The nanobody covered a patch of its target, a rhodanese-like domain-containing protein from Bacillales, where a helix, two loops and the adjoining strands brought hydrophobic, polar and charged side chains close together.

Target sequence: MATLYILFTMALMWTIYQVWPVRYLSCLKMNLRDSINKLPPSIKFLDVRDVTEFDRTHIPDSINISLGRLPFLWHKELSPGDEVMILADSCFKSRKAARILQRKGFRKLYTVHGPVLDHL

Starting nanobody sequence: QVQLVESGGGLVQAGGSLKVSCAASGRTFGFMAFAWFRQAPGKEREFVSGIRRRGSTEYADSVKGRFTISRDNTKNTVSLQMDSLKPEDTAVYYCAAANPFTRSLTEPSELDYWGQGTQVTVSS

The two are predicted to dock like this:
């Protein structure tokens, strides 16, 4: 009985961590195509979808690093001082990507409402 | 709005070199993709070269190896260095711009903004 209680509390804490807001992530209610000029001109577009999905359609000049590879490959294309627009299939994936980058020292992170395909 | 102004056109002898430049007004330069097109008398406008925000370049086969496109984000200019010029290169050269979502720079209908053009004449 005590073991089952411990497992439930660990699962609850893991769930809370997964949905916890990312401090330096701003979620913008905008259509990227219509409002691109409201963003910093130096902003980097980071698409965290798998390469197969990226290759089908994407914003030209965006950076593709899949979510699973992001903790290991971010430094090849990004620096912690950068402003980064995170593009993903879901808000959950955007939040996970932002948490990874925040741990690496990123402080200027953005995403848009809805999946990236709605902005293509 | 983006305004594009070409300069640097003129008359040059075959085999010579010429550099045309495109100055873009407004804060949107850093987002835009740019292309050079040319139109000879009685012909349709054709793609010459293109450059994207992060610096990737594209060239028409007829100018590859002779022309070099570059961009300077601090001066808000796009330049086309034209070497080994031929009489067939005689045309009005147009600077064009598109937002970063544009998939192709080679089709005139895909470009959102156009300059007035600058005449390049290559004498034999």

All structures and binding effects described here were calculated, and only experiments could confirm them. Residues were numbered sequentially along each chain, without an antibody numbering scheme. Each candidate carried a mutation in the nanobody and was compared with the incumbent, the best design up to that point.

The first candidate, S56T, added a methyl group to a CDR2 serine that had no consistent contact with the target. Predicted binding was essentially unchanged, and the starting design remained the incumbent. The threonine also failed to engage the target, which probably explained the lack of effect.

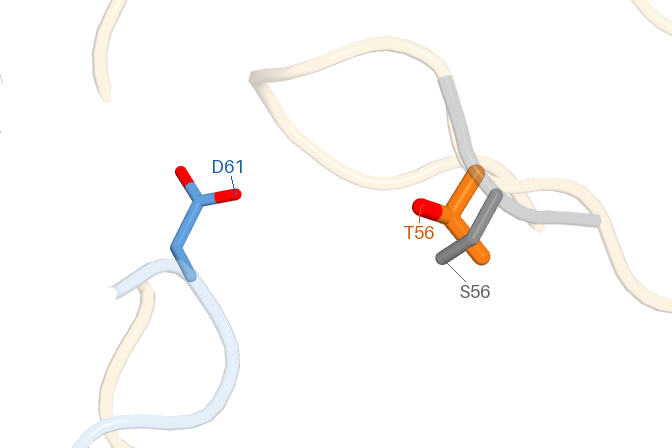
S56T is shown near target D61, with the old side chain in gray, the new one in orange and the target's residues in blue. Each close-up shows one of several predicted models, with close polar atoms joined by dashes; only those that persist from model to model count as bonds in the text.

P100S replaced a CDR3 proline that rested against target I36. The calculation disfavored it, and the proline stayed. The candidate could not be placed reliably on the target; a small polar side chain was presumably a poor partner for isoleucine.

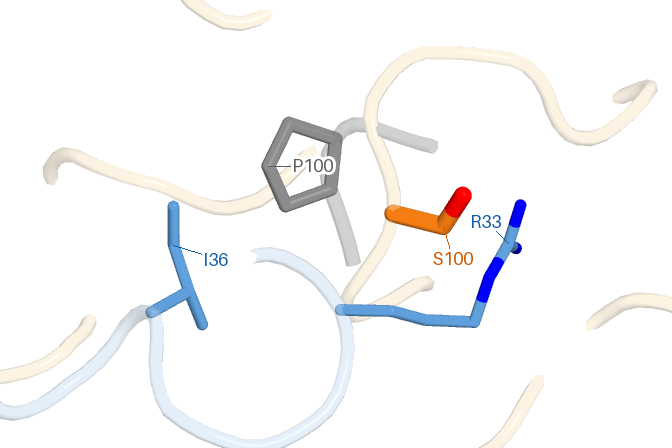
P100S is overlaid on the incumbent's pose beside target R33 and I36.

In CDR1, F31I exchanged a ring that touched target I36, L39, P40 and P41 for a branched aliphatic group. The calculation showed no clear preference, so the incumbent stood. Isoleucine reached only target I36, and the contacts did not explain why losing the others cost so little.

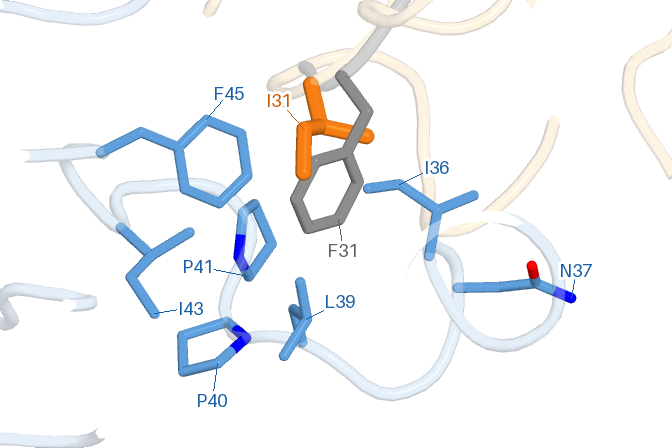
F31I is shown with target I36, L39, P40 and P41.

R54Y altered a CDR2 arginine that lay against target D61 and I63 and formed a salt bridge with target E77. It was predicted to diminish binding and was dropped. No dependable bound arrangement emerged, plausibly because a neutral ring could not replace the charge pairing.

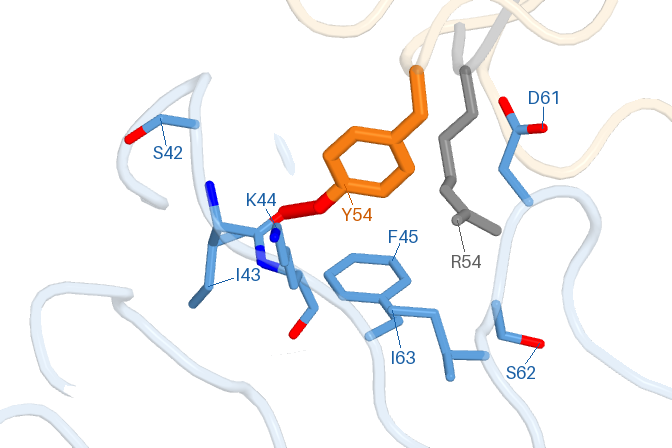
R54Y is shown with target F45, D61 and I63.

S56R put a long, positive side chain in place of the unengaged CDR2 serine. It was neither favored nor disfavored by the calculation and was not kept. The new arginine grazed target D61, while nanobody R54 lost its salt bridge to target E77, so any gain may have been offset.

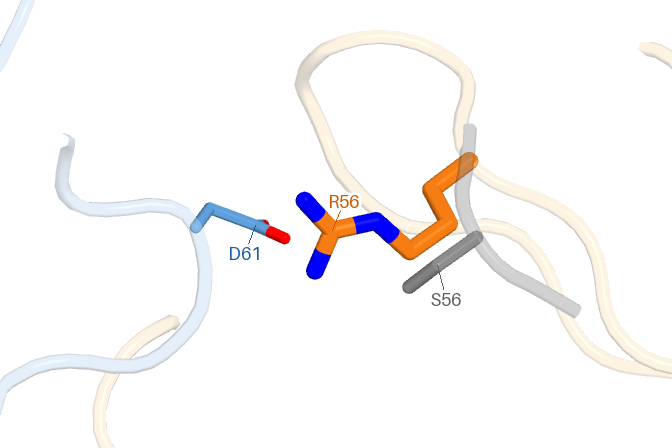
S56R is shown beside target D61.

R52E reversed the charge of a CDR2 residue that leaned on target P60. Binding was predicted to diminish, and the arginine was retained. The complex was too uncertain for contacts to be assigned, although repulsion from nearby target D61 was one possible cause.

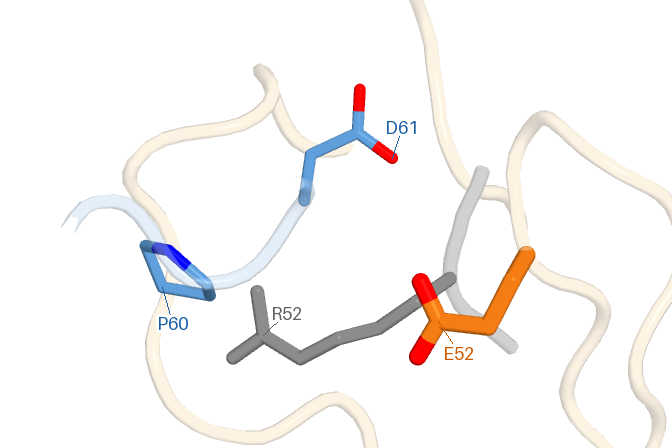
R52E is shown with target P60 and D61.

R53W replaced the CDR2 arginine that hydrogen-bonded to the backbone of target P41 and I43 and touched target D61. This candidate was disfavored by the calculation and discarded. Its position on the target was unresolved; a rigid indole probably could not reproduce the way arginine donates hydrogen bonds to backbone carbonyls.

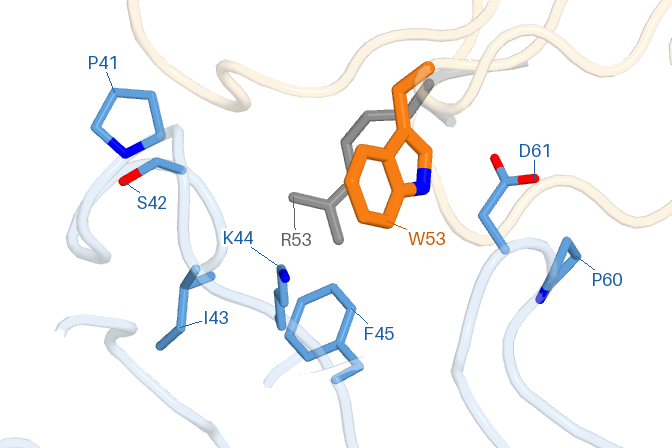
R53W is overlaid on the incumbent's pose near target P41, I43 and D61.

F101Y added a hydroxyl to the CDR3 ring seated against target L32, R33 and I59. Computed binding stayed about level, leaving the incumbent in place. Tyrosine preserved those contacts, reached target L120 and hydrogen-bonded to the backbone of target R33, while nanobody R54 gained a hydrogen bond to the backbone of target D61. The cost of stripping water from the hydroxyl may have cancelled these additions.

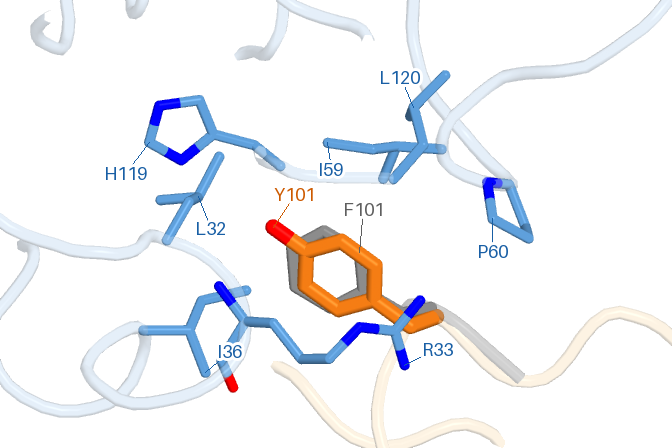
F101Y is shown among target L32, R33, I59 and L120.

F101N substituted a small amide for the same ring, the partner of target L32, R33 and I59. The calculation disfavored the change, and it was rejected. No trustworthy binding geometry was found. Together with the tolerance for tyrosine, this suggested a need for a large ring or similar nonpolar bulk.

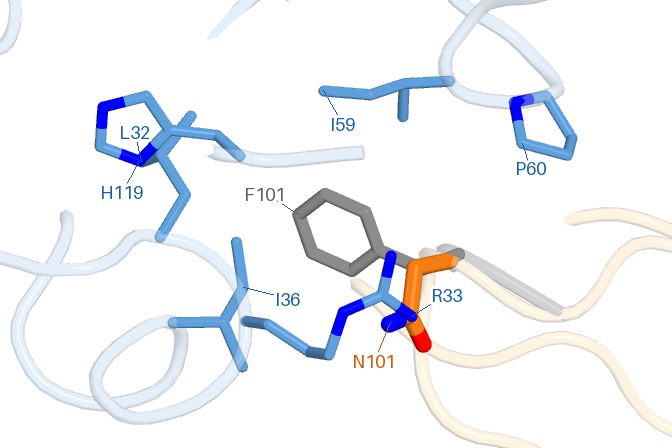
F101N is overlaid on the incumbent's pose with target L32, R33 and I59.

T28S removed a methyl group from a CDR1 threonine that brushed target N37. It made no appreciable difference to predicted binding and was not adopted. Serine made the same glancing contact, implying that the methyl contributed little.

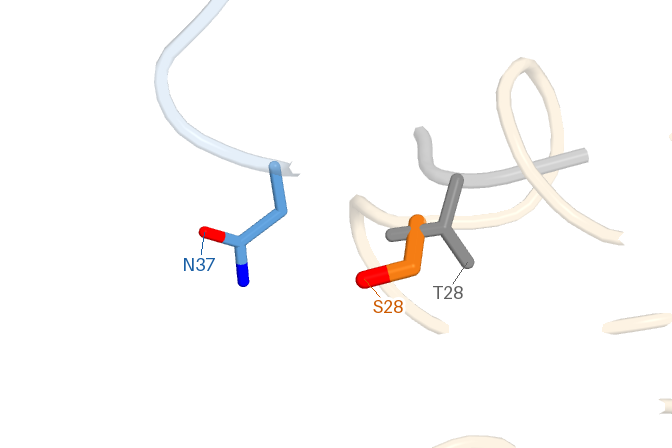
T28S is shown next to target N37.

R54N shortened the arginine that ran past target D61 and I63 to pair with target E77. The mutation was predicted to diminish binding, and the starting design again stood. Like the tyrosine variant, this candidate lacked a well-defined placement, consistent with a need for arginine's reach and positive charge.

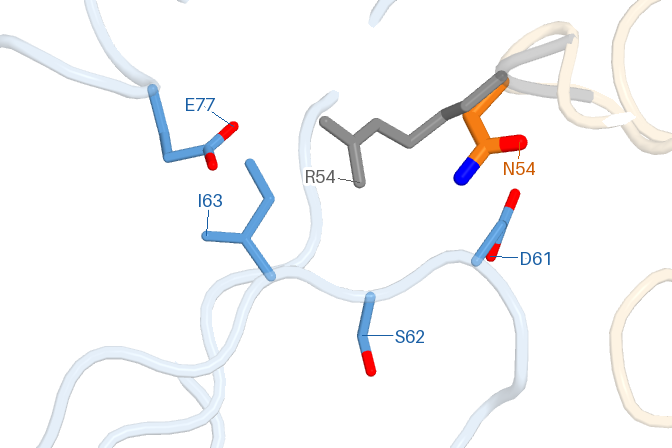
R54N is shown with target D61, I63 and E77.

P100I introduced a branched hydrocarbon side chain at the CDR3 proline that touched target I36. It was predicted to boost binding greatly and became the incumbent. Isoleucine kept that contact and extended to target F45, I59 and D61, and nanobody F31 now met target F45 as well. It apparently filled a hydrophobic recess that proline had only bordered, which also fitted the poor result with serine.

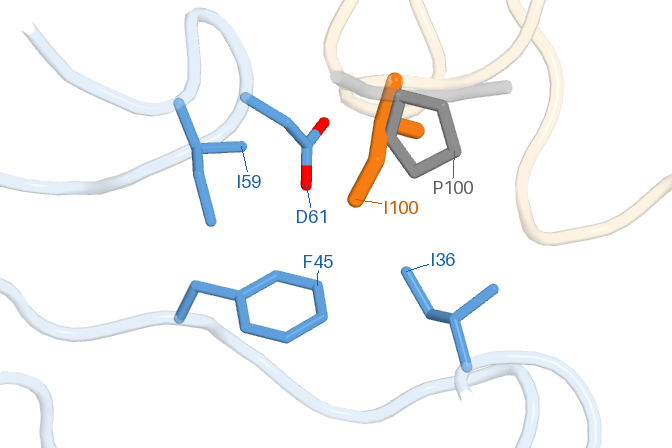
P100I is shown with target I36, F45, I59 and D61.

On the P100I background, G30A added a methyl group to a CDR1 glycine that scarcely reached target P41. The calculation favored it, making G30A/P100I the incumbent. Alanine settled against target P41, although nanobody F31 lost contact with target P40. The added nonpolar contact, and perhaps a less flexible loop, could account for the gain.

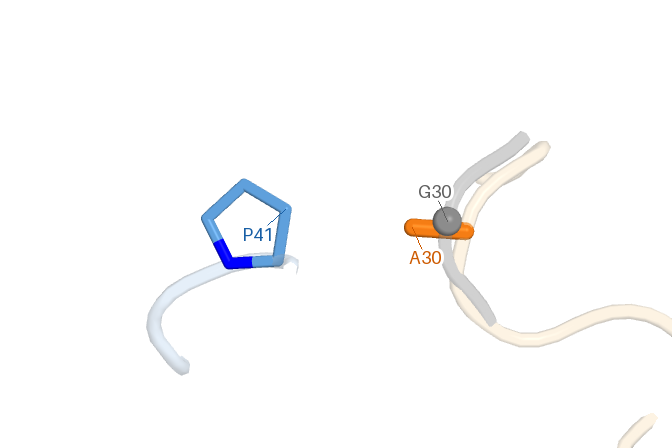
G30A is shown beside target P41.

F31Y placed a hydroxyl on the ring that by then nestled among target I36, L39, P41, I43 and F45. It was strongly disfavored by the calculation and set aside. Tyrosine touched target I36, N37 and P41 and hydrogen-bonded to the backbone of target N37 and L39, but no longer reached target I43 or F45. Nanobody T28 also lost its contact with target N37, and nanobody R54 its backbone hydrogen bond to target D61. The hydroxyl probably drew the ring out of its hydrophobic seat toward polar partners.

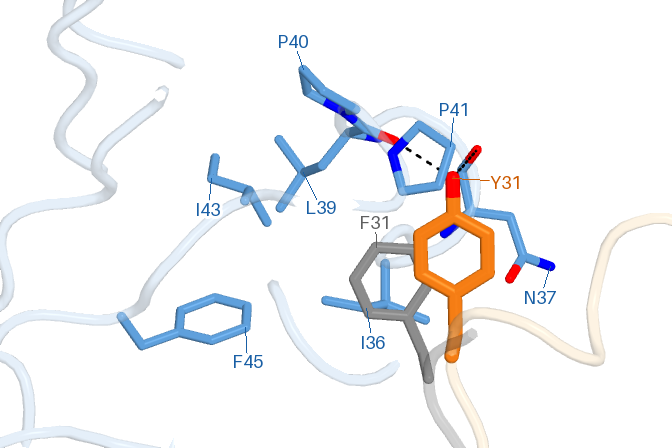
F31Y is shown with target I36, N37, L39, I43 and F45.

R53M changed the arginine that hydrogen-bonded to the backbone of target P41 and I43 and, in this incumbent, lay along target I43 and F45. Binding was predicted to diminish sharply, so the incumbent was unchanged. The candidate had no reliable bound position. Since methionine is long and flexible but cannot donate hydrogen bonds, the arginine's polar tip seemed to be the important feature.

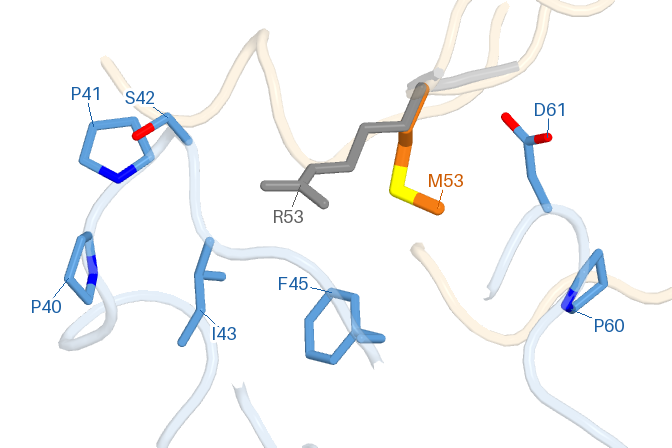
R53M is overlaid on the incumbent's pose near target P41, I43 and F45.

F31L offered an aliphatic alternative to the ring contacting target I36, L39, P41, I43 and F45. The calculation disfavored it, and phenylalanine remained. Leucine touched only target I36 and P41. Elsewhere, nanobody R54 lost contact with target I63, and nanobody I100 with target I59. Backbone hydrogen bonds appeared between nanobody R53 and target D61 and between nanobody F101 and target R33, and nanobody N99 met target I36, but these apparently did not compensate. Isoleucine had been tolerated in the starting design, so the ring may have mattered more once it reached target F45, although side-chain shape could also explain the difference.

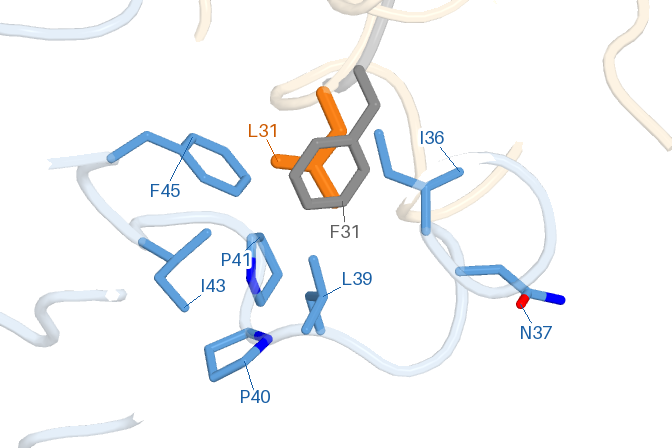
F31L is shown with target I36, L39, P41, I43 and F45.

R52K kept the positive charge of the arginine that now rested on target P60 and D61. It was predicted to diminish binding markedly and was not carried forward. Lysine made no lasting contact with the target, and nanobody R54 lost its backbone hydrogen bond to target D61. Charge alone thus seemed insufficient, and the flat guanidinium group, absent from both lysine and glutamate, probably supplied the fit.

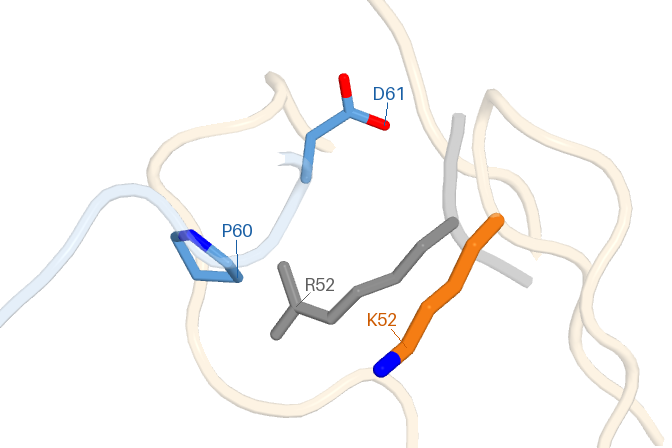
R52K is shown beside target P60 and D61.

R103E reversed the charge of a CDR3 arginine that hydrogen-bonded to target T57. The calculation disfavored this candidate, and the incumbent held. Glutamate lost that bond and merely skimmed target P60. Around target D61, nanobody R53 gained a contact and a salt bridge and nanobody I100 a contact, while nanobody R52 withdrew. The missing hydrogen bond probably contributed to the decline, though the rearrangement may also have played a part.

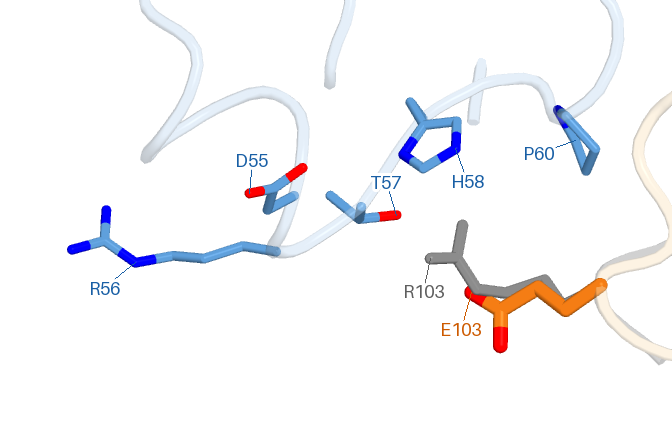
R103E is shown with target R56, T57, H58 and P60.

The best design overall was G30A/P100I, which the calculation strongly favored over the starting nanobody and whose interface was predicted with confidence.

Final nanobody sequence: QVQLVESGGGLVQAGGSLKVSCAASGRTFAFMAFAWFRQAPGKEREFVSGIRRRGSTEYADSVKGRFTISRDNTKNTVSLQMDSLKPEDTAVYYCAAANIFTRSLTEPSELDYWGQGTQVTVSS

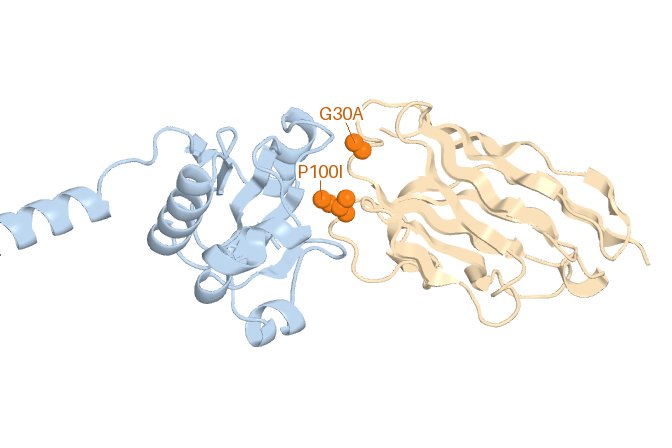
The final complex is shown with the target in pale blue, the nanobody in pale orange and the G30A/P100I side chains as orange spheres.

For this target, the predictions favored a hydrophobic center bordered by arginines. At the center, nanobody I100 and F31 shared target I36 and F45, and an aromatic ring at nanobody position 101, either phenylalanine or tyrosine, covered target L32, R33 and I59. Alanine at nanobody position 30 extended this surface to target P41. Around it, arginine was preferred to every replacement tried at four nanobody positions: 52 against target P60 and D61, 53 bonded to the backbone of target P41 and I43, 54 paired with target E77, and 103 bonded to target T57. Nanobody positions 28 and 56 were indifferent to the mutations tested. The predictions argued against small polar residues at nanobody positions 100 and 101, against tyrosine or leucine at position 31 once A30 and I100 were present, and against treating lysine as equivalent to arginine at position 52.